User: A tyrosine sits on a helix in the site I want to bind, on a bacterial IraD/Gp25-like domain-containing protein.

Target: MTGLSRHTGQRLTLDAHLAQSVGVILSTPKGSRVLRRDFGSDLPRLIDMPVTPATVIEVYAATAEAIDLWEPRLTLRRVSVIASAAGRVSLALEAEIAGEVTTRTIPVEVAA

Starting minibinder: QAEIDRKVAEFKKKSIGEQKALIKEAVKLAKKKHPGDKIINELLKRIAKNSKDPGNSRKKLSQRYNVLMTLLANP

In silico complex, binder last:
Amino acid sequence: MTGLSRHTGQRLTLDAHLAQSVGVILSTPKGSRVLRRDFGSDLPRLIDMPVTPATVIEVYAATAEAIDLWEPRLTLRRVSVIASAAGRVSLALEAEIAGEVTTRTIPVEVAA
Amino acid sequence: QAEIDRKVAEFKKKSIGEQKALIKEAVKLAKKKHPGDKIINELLKRIAKNSKDPGNSRKKLSQRYNVLMTLLANP
């Protein structure tokens, strides 16, 4: 049967759950949770900075650190800034998902 | 990014001991390239610390190497 399959539907649901998980991690300032002071990322400190090559590499570094610690199902390859506004940034994460060969692009909204 | 992907592919073929040595050297180079960046230096300290653990998987080492190659490729 051409078209949708159970595995395709499961992948879309997994992608949505991964985007939500990463969004929570990246939007949470490190040290903001009393019982998990290392949870989160440095990204909230970067959201209001100008988008320059230097700040983009810092965004990448903060994202990579947080995913390495808190979202082990993803292997991050690249981060692109889609949009930036006061208190918000939209990222496209190019990543491999555990058990899959191909790289997927996961859009993530980060608000501080 | 194609060059970074190629370097990571070659990295994946090496032994774990070689992989750990490459990460250690790449951390040194990245520190020299980004010498005042608090966010990058904190990440580099974590990568160096975590890559010494005997429980590291090859997948984790490959993830960290991709990060290091990205940091070295950017101004």

Expert: Every structure and change in binding here is predicted, not measured. Each mutant carries substitutions in the binder and is compared with the parent sequence, the best design so far.

User: Binder Val67 rests against target Tyr60 and Ala64. Is the Val67Ile mutant a poorer binder?

Expert: No, it is predicted to be about equivalent, so the parent sequence stays. Isoleucine touches the same pair, suggesting that the extra carbon fits but adds little.

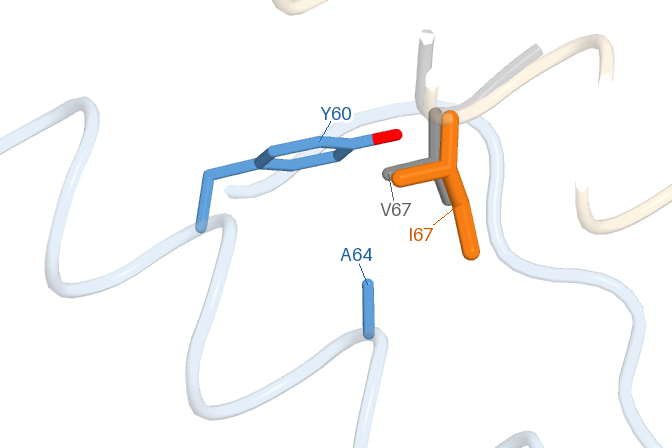
Val67Ile beside Tyr60 and Ala64, with the old side chain gray, the new one orange and target residues blue. Here and below, any dashes link polar atoms that lie close in one sampled model; a bond that most other predictions lack is treated as absent in the text.

User: Arg46 forms a salt bridge with target Glu65, touches Leu69 and lies near Lys30; Gln63 touches target Thr75. How would Arg46Asp with Gln63Asn fare?

Expert: Likely on par, so neither is kept. Asn63 hydrogen-bonds to Thr75, but Asp46 faces the like-charged Glu65, and binder Lys60 releases target Asp68. Gains and losses may cancel.

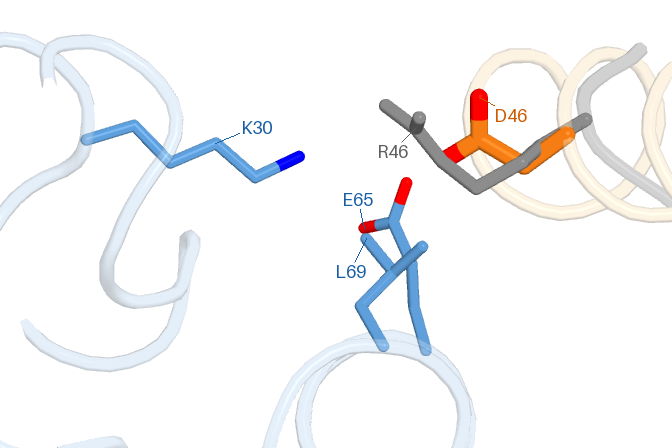
Arg46Asp with target Lys30, Glu65 and Leu69.

User: Asn66 hydrogen-bonds to the target backbone at Leu76 and Arg77, and Leu71 contacts target Ile57. Does Asn66Arg with Leu71His strengthen binding?

Expert: No, predicted binding gets far weaker. The mutant cannot be placed reliably, so neither substitution can be singled out.

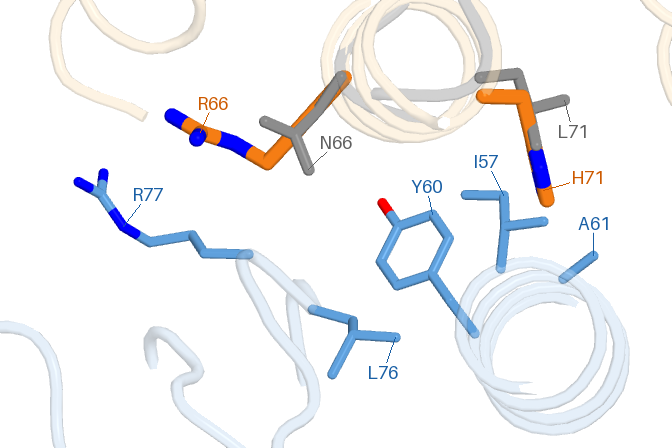
Asn66Arg and Leu71His overlaid on the parent pose, with target Ile57, Leu76 and Arg77.

User: Arg64 pairs with target Asp68. In which direction does Arg64Tyr push binding, together with Gln63Phe and Asn66Tyr, at positions touching the target's Thr75 to Arg77 strand?

Expert: Sharply downward in the prediction, with no dependable pose. Three new rings may crowd the interface, but their effects are inseparable here.

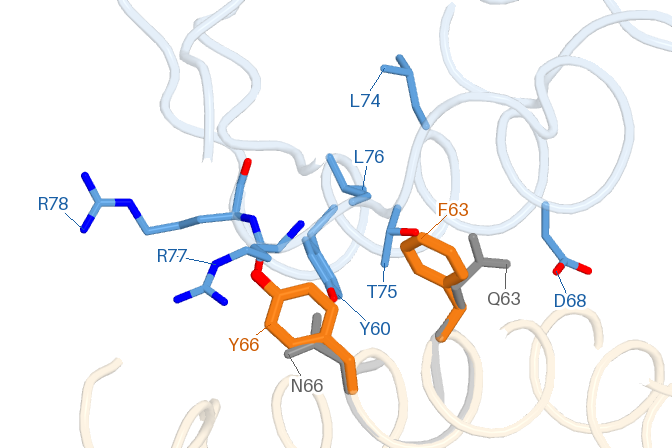
Gln63Phe and Asn66Tyr overlaid on the parent pose, with target Thr75, Leu76 and Arg77.

User: Loop residue Asp37 lies against target Glu58, and Asn66 holds the strand's backbone. Should I expect Asp37Ser with Asn66Arg to boost binding?

Expert: Yes, a boost is likely, and this becomes the parent sequence. Ser37 hydrogen-bonds to Glu58, while Arg66 trades the backbone bonds for packing against target Arg77, despite their like charges. Relieving repulsion at Glu58 plausibly helps, though neither substitution is isolated. Suspicion for the earlier Asn66Arg mutant's decline now falls on Leu71His.

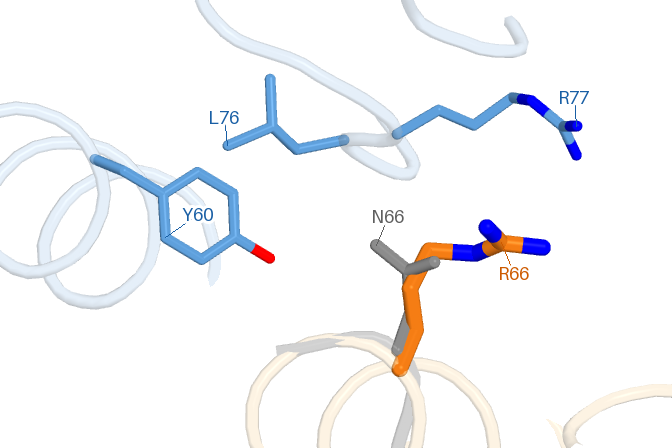
Asn66Arg with target Tyr60, Leu76 and Arg77.

User: Does Leu71Lys alone, replacing the leucine against target Ile57, bring about stronger binding?

Expert: No, computed binding weakens greatly, and no clear pose emerges. A charged amine probably suits this nonpolar patch poorly.

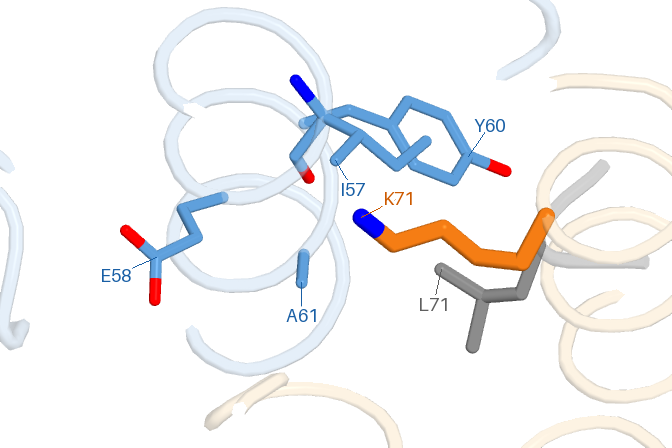
Leu71Lys overlaid on the parent pose, with target Ile57, Glu58 and Tyr60.

User: Is Leu71Gln, at that same Ile57 contact, a poorer binder?

Expert: Yes, far poorer by prediction, again with uncertain placement. Glutamine is polar but neutral, so charge alone seems not to explain the losses here.

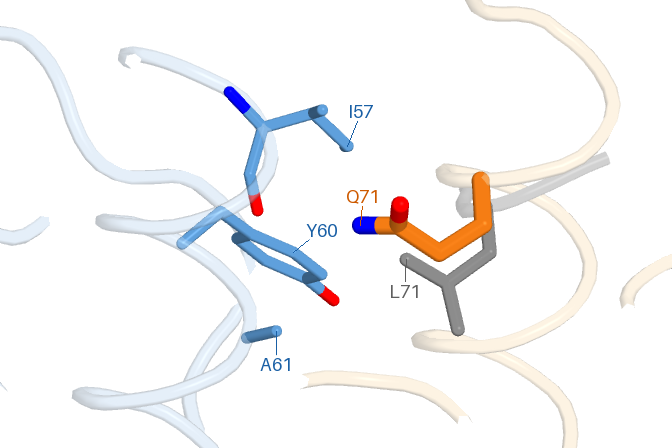
Leu71Gln overlaid on the parent pose, with target Ile57, Tyr60 and Ala61.

User: Ser37 bonds to target Glu58, Lys60 to target Asp68, and Leu71 meets target Ile57. How would a mutant carrying Ser37Ala, Lys60Thr and Leu71Ile fare?

Expert: Likely far worse, with no trustworthy pose. It removes a hydroxyl and a positive charge and moves leucine's branch point; any of these could matter.

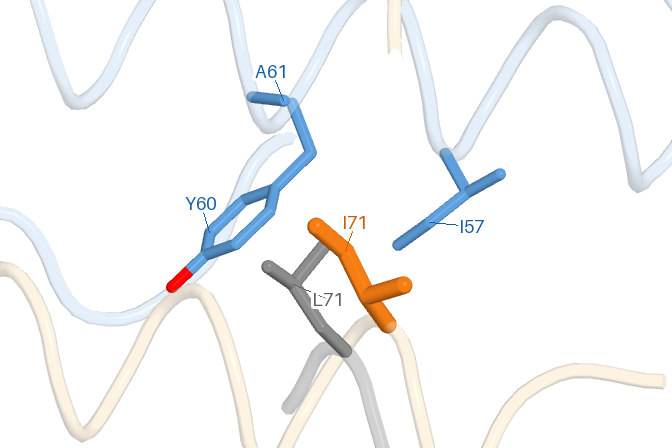
Leu71Ile with target Ile57, Tyr60 and Ala61.

User: Gln1 touches target Arg78, Thr70 hydrogen-bonds to target Tyr60, and Asn74 touches target Ile57. Do Gln1Glu, Thr70Ile and Asn74Ile strengthen binding?

Expert: No, modelled binding gets much weaker. Both isoleucines keep their packing partners, but Glu1 only grazes Arg78. The hydrogen bond to Tyr60 disappears, as does one from binder Gln63 to target Thr75, which may contribute to the decline.

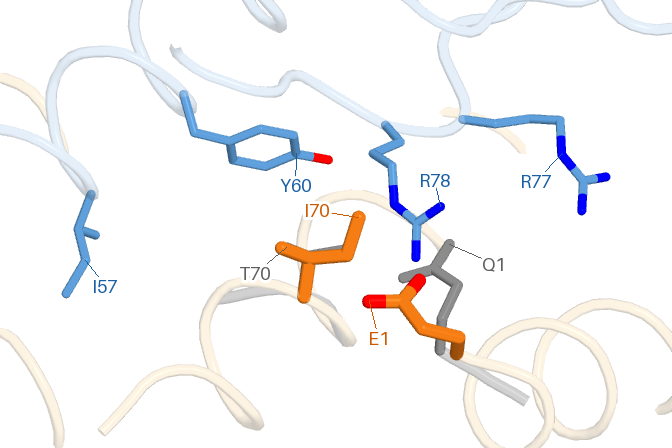
Thr70Ile and Gln1Glu with target Tyr60 and Arg78.

User: Ile39 nestles among target Asp42, Leu46 and Ala62, while Gln1 and Arg66 touch target Arg78 and Arg77, respectively. Which way do Gln1Arg, Ile39Asp and Arg66Thr push binding?

Expert: Steeply downward, as predicted, leaving the pose unresolved. An aspartate beside Asp42 and nonpolar side chains is a plausible cause, though it is not tested alone.

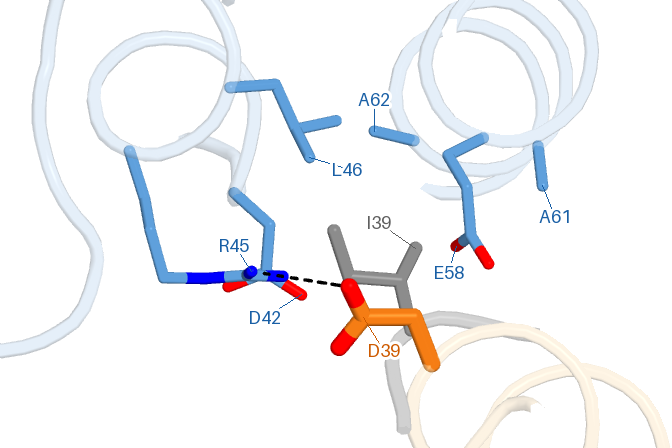
Ile39Asp with target Asp42, Leu46 and Ala62.

User: Should I expect a boost from Arg64Tyr alone, replacing an arginine salt-bridged to target Asp68?

Expert: Yes, a boost is likely, and it joins the parent sequence. Tyr64 hardly reaches Asp68, and binder Lys60 loses its hydrogen bond to that residue's backbone. However, Ile39 gains contact with target Ala61, and Leu71 with target Tyr60. The benefit may be indirect, through closer seating of these nonpolar side chains.

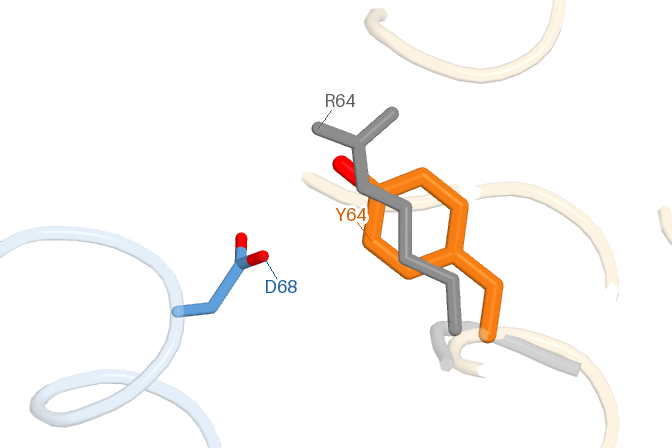
Arg64Tyr with target Asp68.

User: Ser37 bonds to target Glu58, and Tyr64 skims target Asp68. Does Ser37His with Tyr64His bring about stronger binding?

Expert: No, predicted binding weakens. His37 keeps the hydrogen bond, His64 makes one to Asp68, and binder Arg46 also pairs with Asp68. Binder Glu42 now lies near target Asp42 and may repel it, but the contacts don't clearly explain the loss.

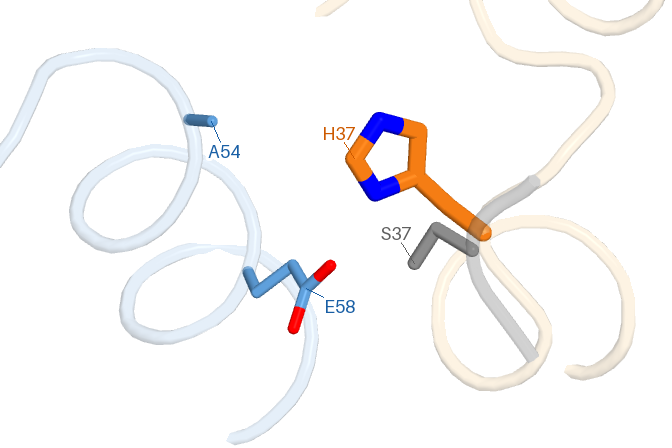
Ser37His with target Ala54 and Glu58.

User: Leu71 now touches both Ile57 and Tyr60 of the target. Is Leu71Met a poorer binder?

Expert: Yes, it is expected to be far poorer, and its placement is unreliable. Methionine is nonpolar too, so this spot seems to need leucine's shape as well as its hydrophobicity.

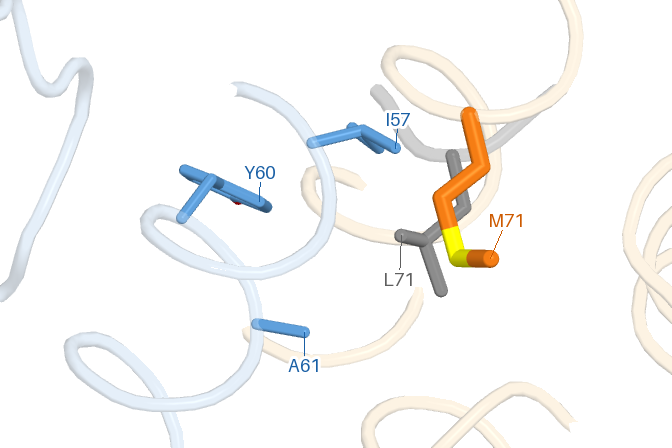
Leu71Met overlaid on the parent pose, with target Ile57, Tyr60 and Ala61.

User: Val67 shares target Tyr60 with Leu71, and Ser37 still bonds to target Glu58. Were the binder to carry Ser37Thr, Val67Leu and Leu71Phe, how would it fare?

Expert: Likely much worse, without a settled pose. That fits a preference for leucine at position 71, although the other two enlarged side chains may contribute.

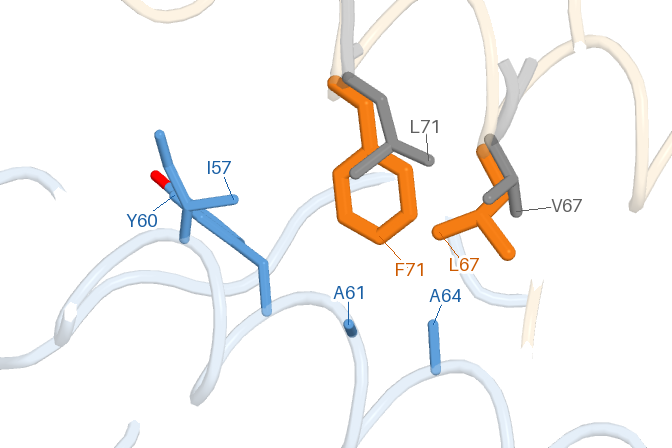
Leu71Phe and Val67Leu with target Ile57, Tyr60 and Ala64.

User: Gln1 and Glu42 only brush target Arg78 and Glu65, respectively, and Asn74 leans on target Ile57. Do Gln1Ser, Glu42Gly and Asn74Ala strengthen binding?

Expert: Yes, they strengthen predicted binding, and all enter the parent sequence. Ser1 has no lasting contact, Gly42 scarcely meets Glu65, and Ala74 stays against Ile57. Removing an acid near Glu65 or offering Ile57 a nonpolar partner might help, but the nearly unchanged contacts leave the cause open.

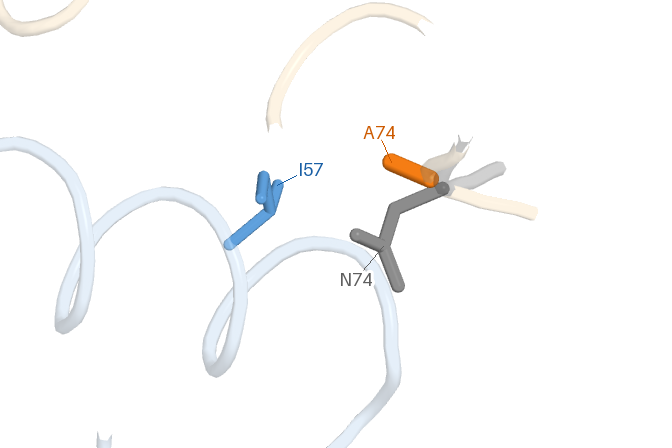
Asn74Ala with target Ile57.

User: Ile39 contacts target Asp42, Leu46, Ala61 and Ala62, and Leu43 contacts target Ala61 and Glu65. In which direction do Ile39Leu and Leu43Lys push binding?

Expert: Far downward in the prediction. Lys43 forms salt bridges with target Glu65 and Asp68 but leaves Ala61, Leu39 loses Leu46, and binder Arg46 shifts its packing from target Leu69 to Glu65. The new charge pairs apparently cannot repay the lost nonpolar contact.

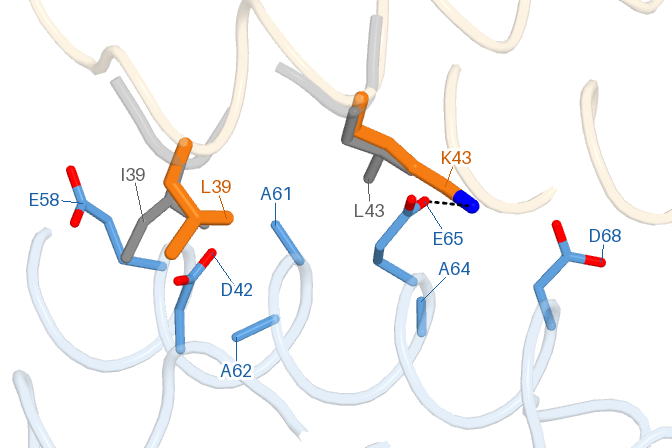
Ile39Leu and Leu43Lys with target Asp42, Ala61, Glu65 and Asp68.

User: Which design is best overall?

Expert: The one carrying Gln1Ser, Asp37Ser, Glu42Gly, Arg64Tyr, Asn66Arg and Asn74Ala. It is predicted to bind far better than the start, with a confidently modelled interface.

Its sequence: SAEIDRKVAEFKKKSIGEQKALIKEAVKLAKKKHPGSKIINGLLKRIAKNSKDPGNSRKKLSQYYRVLMTLLAAP

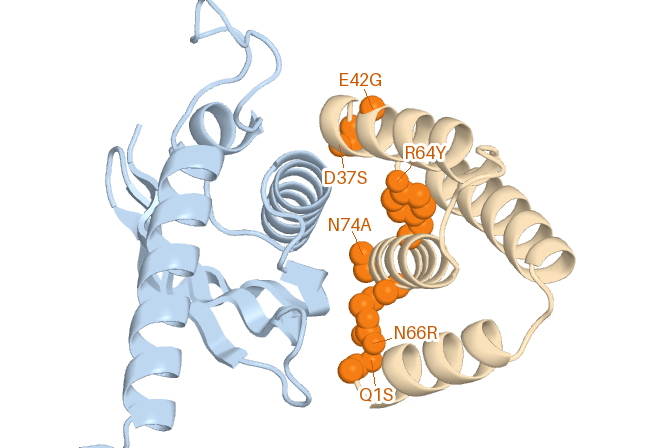
The whole final complex, with the target pale blue, the binder pale orange and side chains that differ from the start as orange spheres.

User: What does this target want from a binder?

Expert: The predictions favor closely fitted nonpolar side chains: Leu71 against target Ile57 and Tyr60, valine or isoleucine at 67 against Tyr60, and Ile39 and Leu43 over target Leu46, Ala61 and Ala62.

Around these, the favored design hydrogen-bonds through Ser37, Gln63 and Thr70 to target Glu58, Thr75 and Tyr60, respectively. Its Asp5, Arg46 and Lys60 pair with target Arg77, Glu65 and Asp68. Tyrosine is preferred to arginine at binder position 64, while Ser37, Arg66 and the small residues at 1, 42 and 74 have support only in combination.

The predictions argue against replacing Leu71, even with methionine. More tentatively, they disfavor placing acids beside target Asp42 or Glu58, dropping Thr70's hydroxyl, and trading nonpolar packing for salt bridges.